# Reshaping a minibinder for an HTH arsR-type domain-containing protein

Target sequence: MNENENENENENNQSRDVFDAVADPTRRRLIELLAGAEELPLHELTAQFQMGRTAVSKHLTILKEAGLVLDRKVGRETRFRLNAAPLREIQDWVAFYSKFWSANLLRLNQLLEEEAE

Starting binder: SSSEEFKKEIARRLVELFIEEIRELLRAFGVSEERIQELEDLVRRLFAANPDAPPEDQQEELREILERFVRAAQ

All structures and binding changes here were computed by a model that judges predicted interfaces; none were measured.

## Leucine in place of Ile22 and Phe29, threonine in place of Gln59

In the starting binder, Ile22 touched the target's Leu108, and Phe29 its Leu112 and Glu113. Binder Gln59 lay against target Phe100 and hydrogen-bonded to Asn104.

The variant underperformed in silico. Leu22 added target Leu105, but Leu29 kept only Leu112, and Thr59 lost the hydrogen bond. The binder's Leu25 and Leu26 also left Leu112, so thinner coverage there may have contributed.

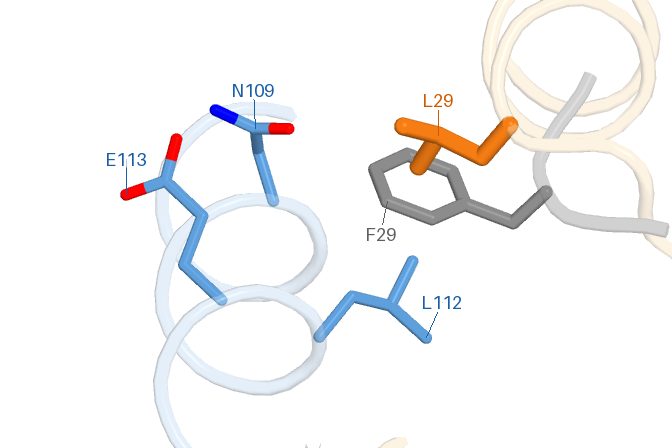
Leucine in place of Phe29 near target Leu112 and Glu113, with the old side chain gray, the new one orange and target residues blue. Each close-up shows one of several predicted models, with close polar atoms joined by dashes; only those that persist from model to model count as bonds in the text.

## Methionine in place of Phe18, lysine in place of Ile22, glutamine in place of Leu39

The binder's Phe18 rested on target Trp101, Asn104 and Leu105, next to Ile22 on the first helix. Leu39, on its second helix, made no lasting contact.

This combination ranked far lower, with no reliable bound arrangement. Removing a ring and putting a charge beside a target leucine could both have disrupted hydrophobic packing.

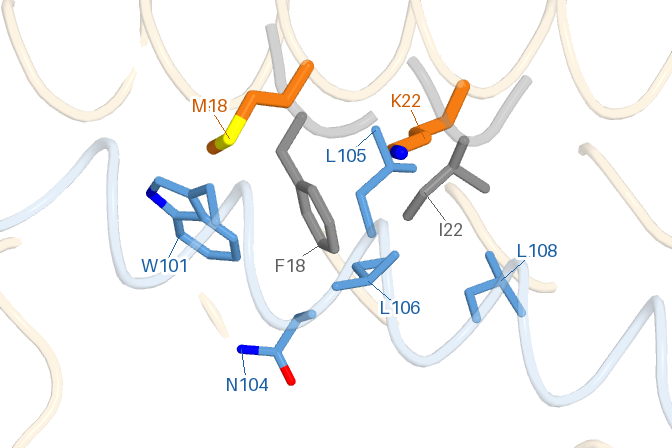
Methionine in place of Phe18 and lysine in place of Ile22, laid onto the earlier pose near target Trp101, Leu105 and Leu108.

## Glycine in place of Leu25, tryptophan in place of Phe47

Binder Leu25 spanned target Leu108, Asn109 and Leu112, while Phe47 met the target's Phe100 and Trp101.

The pair came out behind in the prediction. Gly25 made no lasting contact, and Trp47 retained only Trp101. Glycine removes packing surface and tends to loosen helices, making it a plausible culprit.

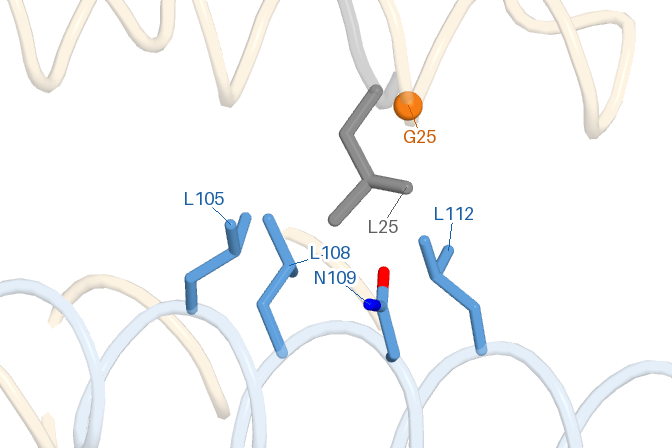
Glycine in place of Leu25, opposite target Leu108, Asn109 and Leu112.

## Asparagine in place of Ser2, phenylalanine in place of Ile22

The binder's Ser2 hydrogen-bonded to target Asp20, and Ile22 touched target Leu108.

The ranking hardly moved. Asn2 lost the bond, while Phe22 spread across target Trp101, Asn104, Leu105 and Leu108. Binder Phe18 gave up Asn104 and Leu105, so the new ring may mostly have taken over surface already covered.

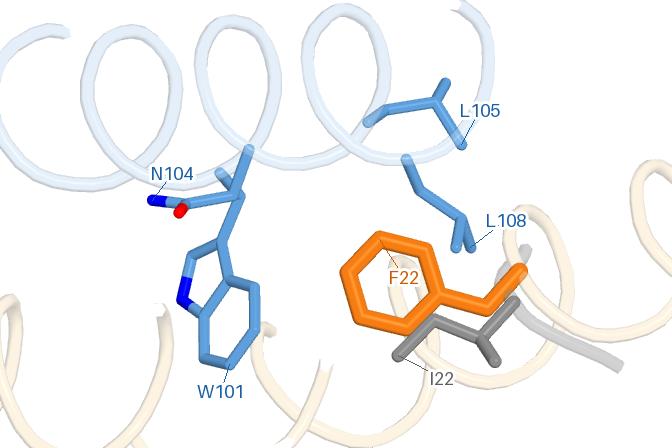
Phenylalanine in place of Ile22, with target Trp101, Asn104, Leu105 and Leu108.

## Methionine in place of Leu26, glutamate in place of Pro55

Binder Leu26 met target Leu112. Pro55, on the binder's third helix, sat against target Tyr97 and Phe100.

The variant came out level in the prediction. Met26 only grazed the target and Glu55 had no steady partner, but binder Asp52 and Ala53 gained backbone hydrogen bonds with target Tyr97, perhaps compensating.

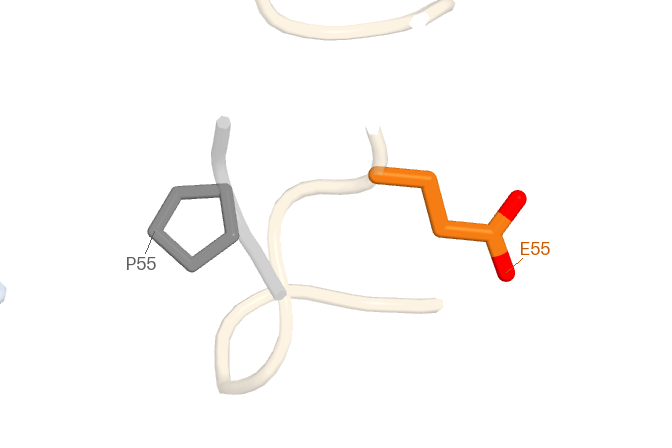
Glutamate in place of Pro55, with the old binder laid onto the new pose and no target residue close enough to draw.

## Leucine in place of Phe18, valine in place of Gln59, arginine in place of Leu66

The binder's Phe18 and Gln59 both contacted target Asn104, and Leu66 leaned on target Leu108.

The result was expected to be a much weaker binder, and the model could not place it confidently. Besides the lost ring and hydrogen-bonding group, a positive charge near target Arg107 may have hurt.

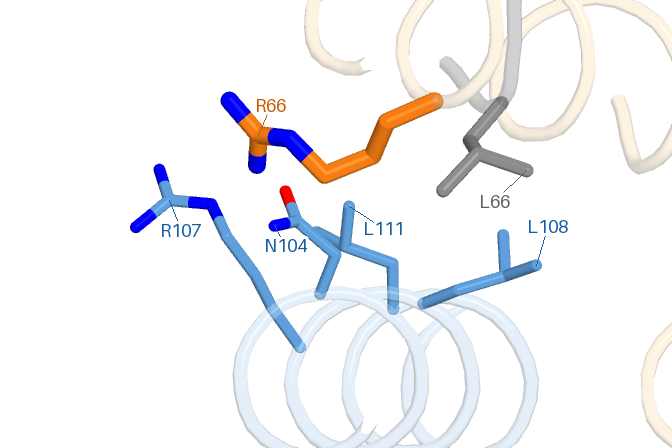
Arginine in place of Leu66, near target Arg107, Leu108 and Leu111.

## Isoleucine in place of Val15, glutamine in place of Leu39, alanine in place of Val70

Binder Val15 touched target Trp101, Leu39 lay outside the interface, and Val70 reached target Leu111, Leu112 and Glu115.

This variant ranked about the same. Ile15 held Trp101, Gln39 remained uninvolved, and Ala70 kept both leucines, so the hydrophobic packing apparently survived.

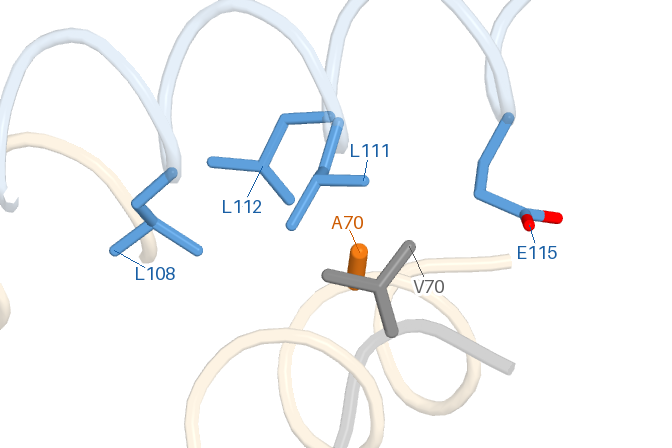
Alanine in place of Val70, near target Leu111, Leu112 and Glu115.

## Alanine in place of Ser3 and Phe47

The binder's Ser3 hydrogen-bonded to target Asp17 and touched Asp20. Phe47 lay against target Phe100 and Trp101.

The variant outperformed the start in silico and became the current lead, carrying both alanines forward. Ala3 nestled against target Phe19 and Asp20, Ala47 had no lasting contact, and binder Leu14 gained target Val94. Less bulk may have let the helices settle better, though neither change was tested alone.

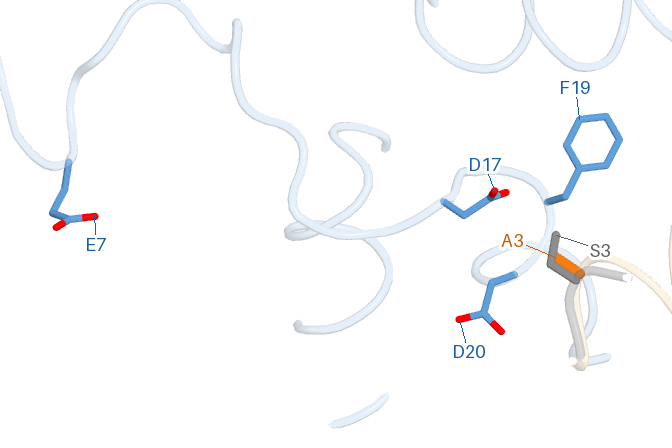
Alanine in place of Ser3, with target Asp17, Phe19 and Asp20.

## Phenylalanine in place of Lys7 and Leu66, leucine in place of Ile10

In the current lead, Lys7 touched target Phe19 and Trp93, Ile10 shared Trp93, and Leu66 met target Asn104 and Leu108.

These changes ranked lower. Leu10 and Phe66 kept the old partners, and Phe7 added target Val22 and Ile90. However, binder Ser2 lost its hydrogen bond and Leu14 left target Val94, suggesting that the added bulk shifted the first helix.

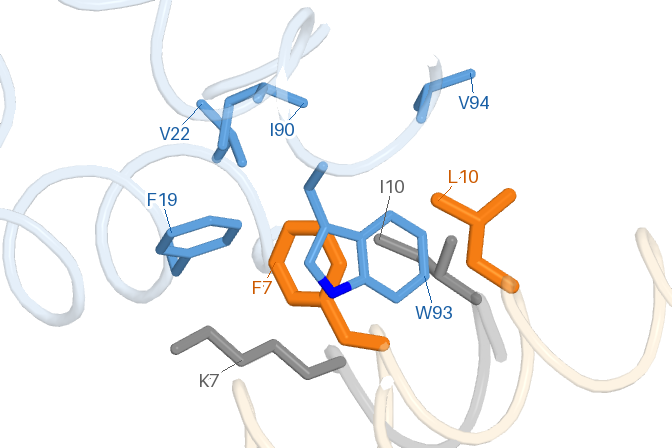
Phenylalanine in place of Lys7 and leucine in place of Ile10, near target Phe19, Val22, Ile90 and Trp93.

## Aspartate in place of Leu62, tryptophan in place of Leu66

Binder Leu62 fitted against target Phe100, Trp101 and Asn104, with Leu66 one turn along the third helix.

The variant fell far behind in the prediction. Trp66 gained a hydrogen bond to Asn104, but Asp62 merely brushed the target. A short, charged side chain was probably a poor match for those aromatic rings.

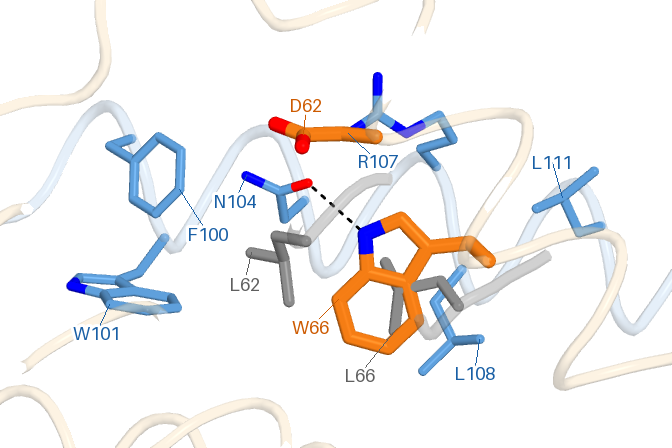
Aspartate in place of Leu62 and tryptophan in place of Leu66, near target Phe100, Trp101, Asn104 and Leu108.

## Arginine in place of Val15, tyrosine in place of Phe29

The binder's Val15 touched target Trp101, and Phe29 covered target Leu112 and Glu113.

In silico, the variant matched the current lead. Arg15 still lay against Trp101, while Tyr29 kept Leu112 and traded Glu113 for a hydrogen bond to target Asn109. Both positions seemed to tolerate polar groups when packing remained.

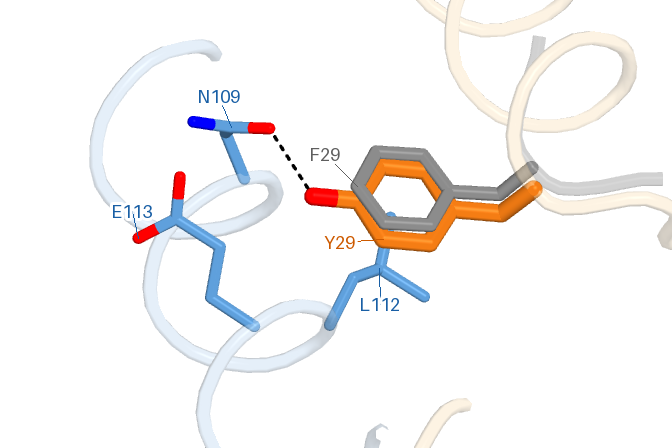
Tyrosine in place of Phe29, with target Asn109, Leu112 and Glu113.

## Alanine in place of Leu14, phenylalanine in place of Leu25

Binder Leu14 contacted target Val94 and Tyr97, while Leu25 lay across target Leu108, Asn109 and Leu112.

The pair underperformed badly in silico, yielding no dependable complex. A gap at position 14, crowding at 25, or both could have been responsible.

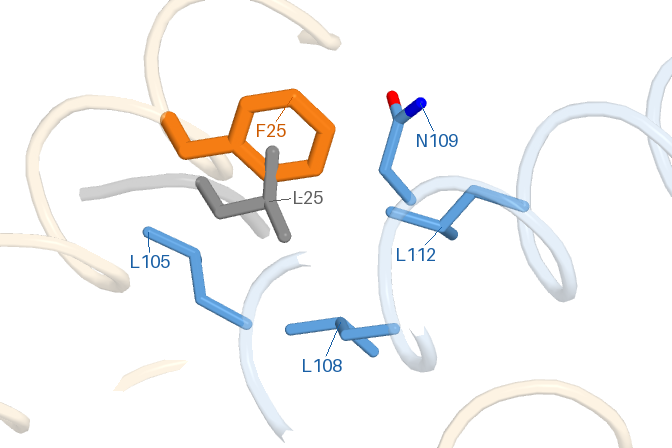
Phenylalanine in place of Leu25, near target Leu108, Asn109 and Leu112.

## Tryptophan in place of Phe6, leucine in place of Lys7 and Phe18

The binder's Phe6 met target Val22, Ala23 and Arg28. Lys7 rested on target Phe19 and Trp93, and Phe18 on Trp101, Asn104 and Leu105.

This variant ranked far lower, and its placement was uncertain. Losing Phe18 was again a suspect, although the larger ring at position 6 might also have fitted poorly.

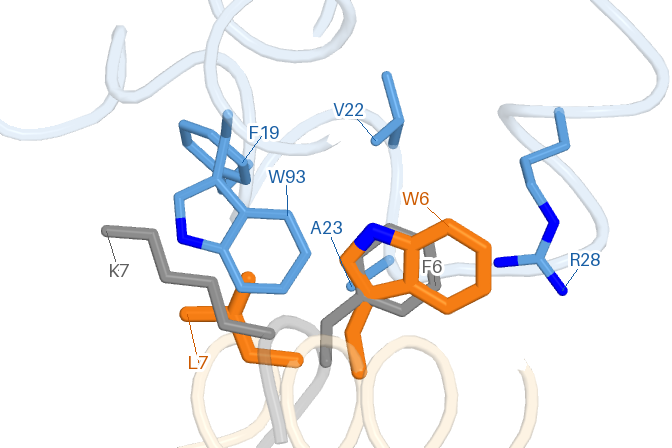
Tryptophan in place of Phe6 and leucine in place of Lys7, near target Phe19, Val22, Ala23 and Trp93.

## Histidine in place of Lys7, arginine in place of Glu21, phenylalanine in place of Leu66

Binder Lys7 touched target Phe19 and Trp93, Glu21 touched Leu105, and Leu66 touched Asn104 and Leu108.

The variant was expected to be a weaker binder. Each new residue kept those partners, but the salt bridge from binder Glu67 to target Arg107 disappeared. The adjacent Phe66 may have disturbed it.

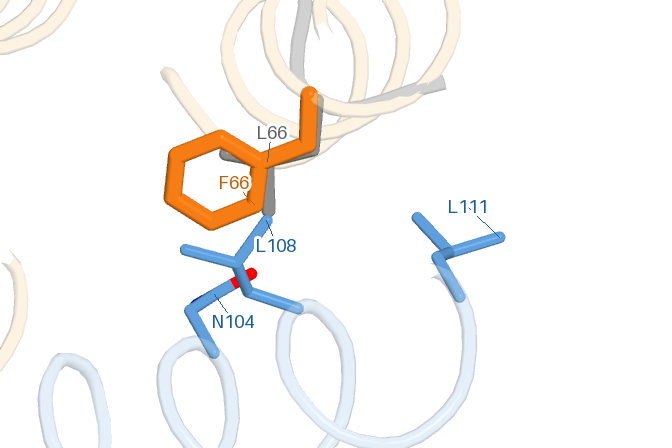
Phenylalanine in place of Leu66, with target Asn104, Leu108 and Leu111.

## Isoleucine in place of Phe18, alanine in place of Leu62

The binder's Phe18 and Leu62 converged on target Trp101 and Asn104 from different helices.

Together the changes came out far behind in the prediction. Ile18 held only Trp101, and Ala62 scarcely reached target Phe100. Shrinking both probably hollowed out the center of the interface.

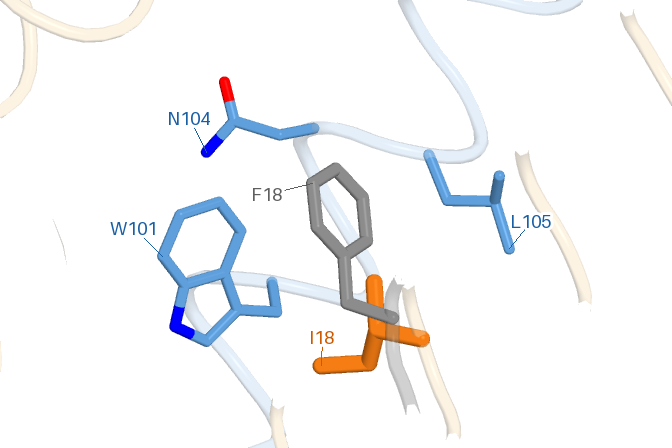
Isoleucine in place of Phe18, near target Trp101, Asn104 and Leu105.

## Leucine in place of Ile10, methionine in place of Ala11, isoleucine in place of Pro55

Binder Ile10 lay on target Trp93. Ala11 only skimmed target Trp93 and Tyr97, and Pro55 now just grazed Phe100.

The variant ranked higher and became the current lead. Leu10 kept Trp93, Met11 settled on Trp93 and Tyr97, and Ile55 engaged Tyr97 and Phe100. Larger nonpolar side chains likely filled space beside these rings, though the changes share the credit.

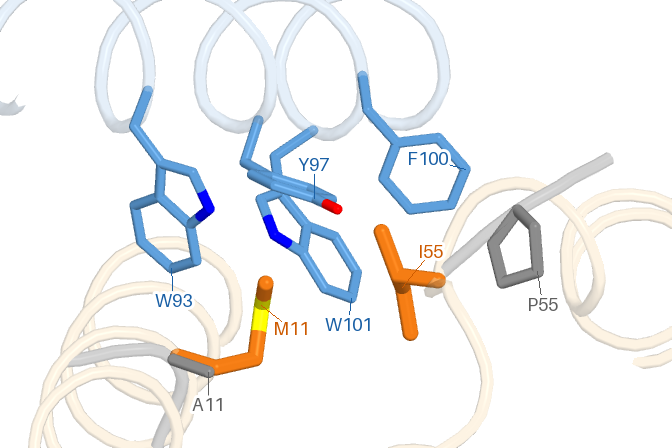
Isoleucine in place of Pro55 and methionine in place of Ala11 near target Trp93, Tyr97 and Phe100, with the old binder laid onto the new pose.

## What the predictions favor

That last variant was the best overall, with Ala3, Leu10, Met11, Ala47 and Ile55. It outranked the start and had a confidently predicted interface.

Final binder: SSAEEFKKELMRRLVELFIEEIRELLRAFGVSEERIQELEDLVRRLAAANPDAPIEDQQEELREILERFVRAAQ

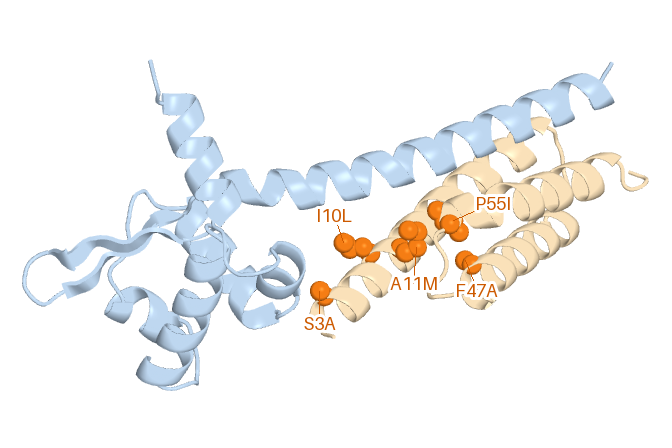
The final complex, with the target pale blue, the binder pale orange and changed side chains as orange spheres.

The predictions favor hydrophobic coverage of the target's helical stretch from Trp93 to Leu112 by the binder's first and third helices. At the center, they favor the binder's aromatic Phe18 and aliphatic Leu62 around target Trp101. Every variant replacing either ranked far lower, though always alongside other changes.

On one side, they favor binder Phe6 against target Phe19, Val22 and Ala23, and sizeable nonpolar residues at binder positions 10, 11 and 55 against target Trp93, Tyr97 and Phe100. On the other, leucines suited binder positions 25 and 66 around target Leu108. The best design also retained binder Gln59 hydrogen-bonded to target Asn104 and Glu67 paired with target Arg107.

Alanine sufficed at binder positions 3, 47 and 70, and positions 15 and 39 appeared tolerant. The predictions argue against charges at binder positions 22, 62 and 66, rings at 66, and either glycine or extra bulk at 25.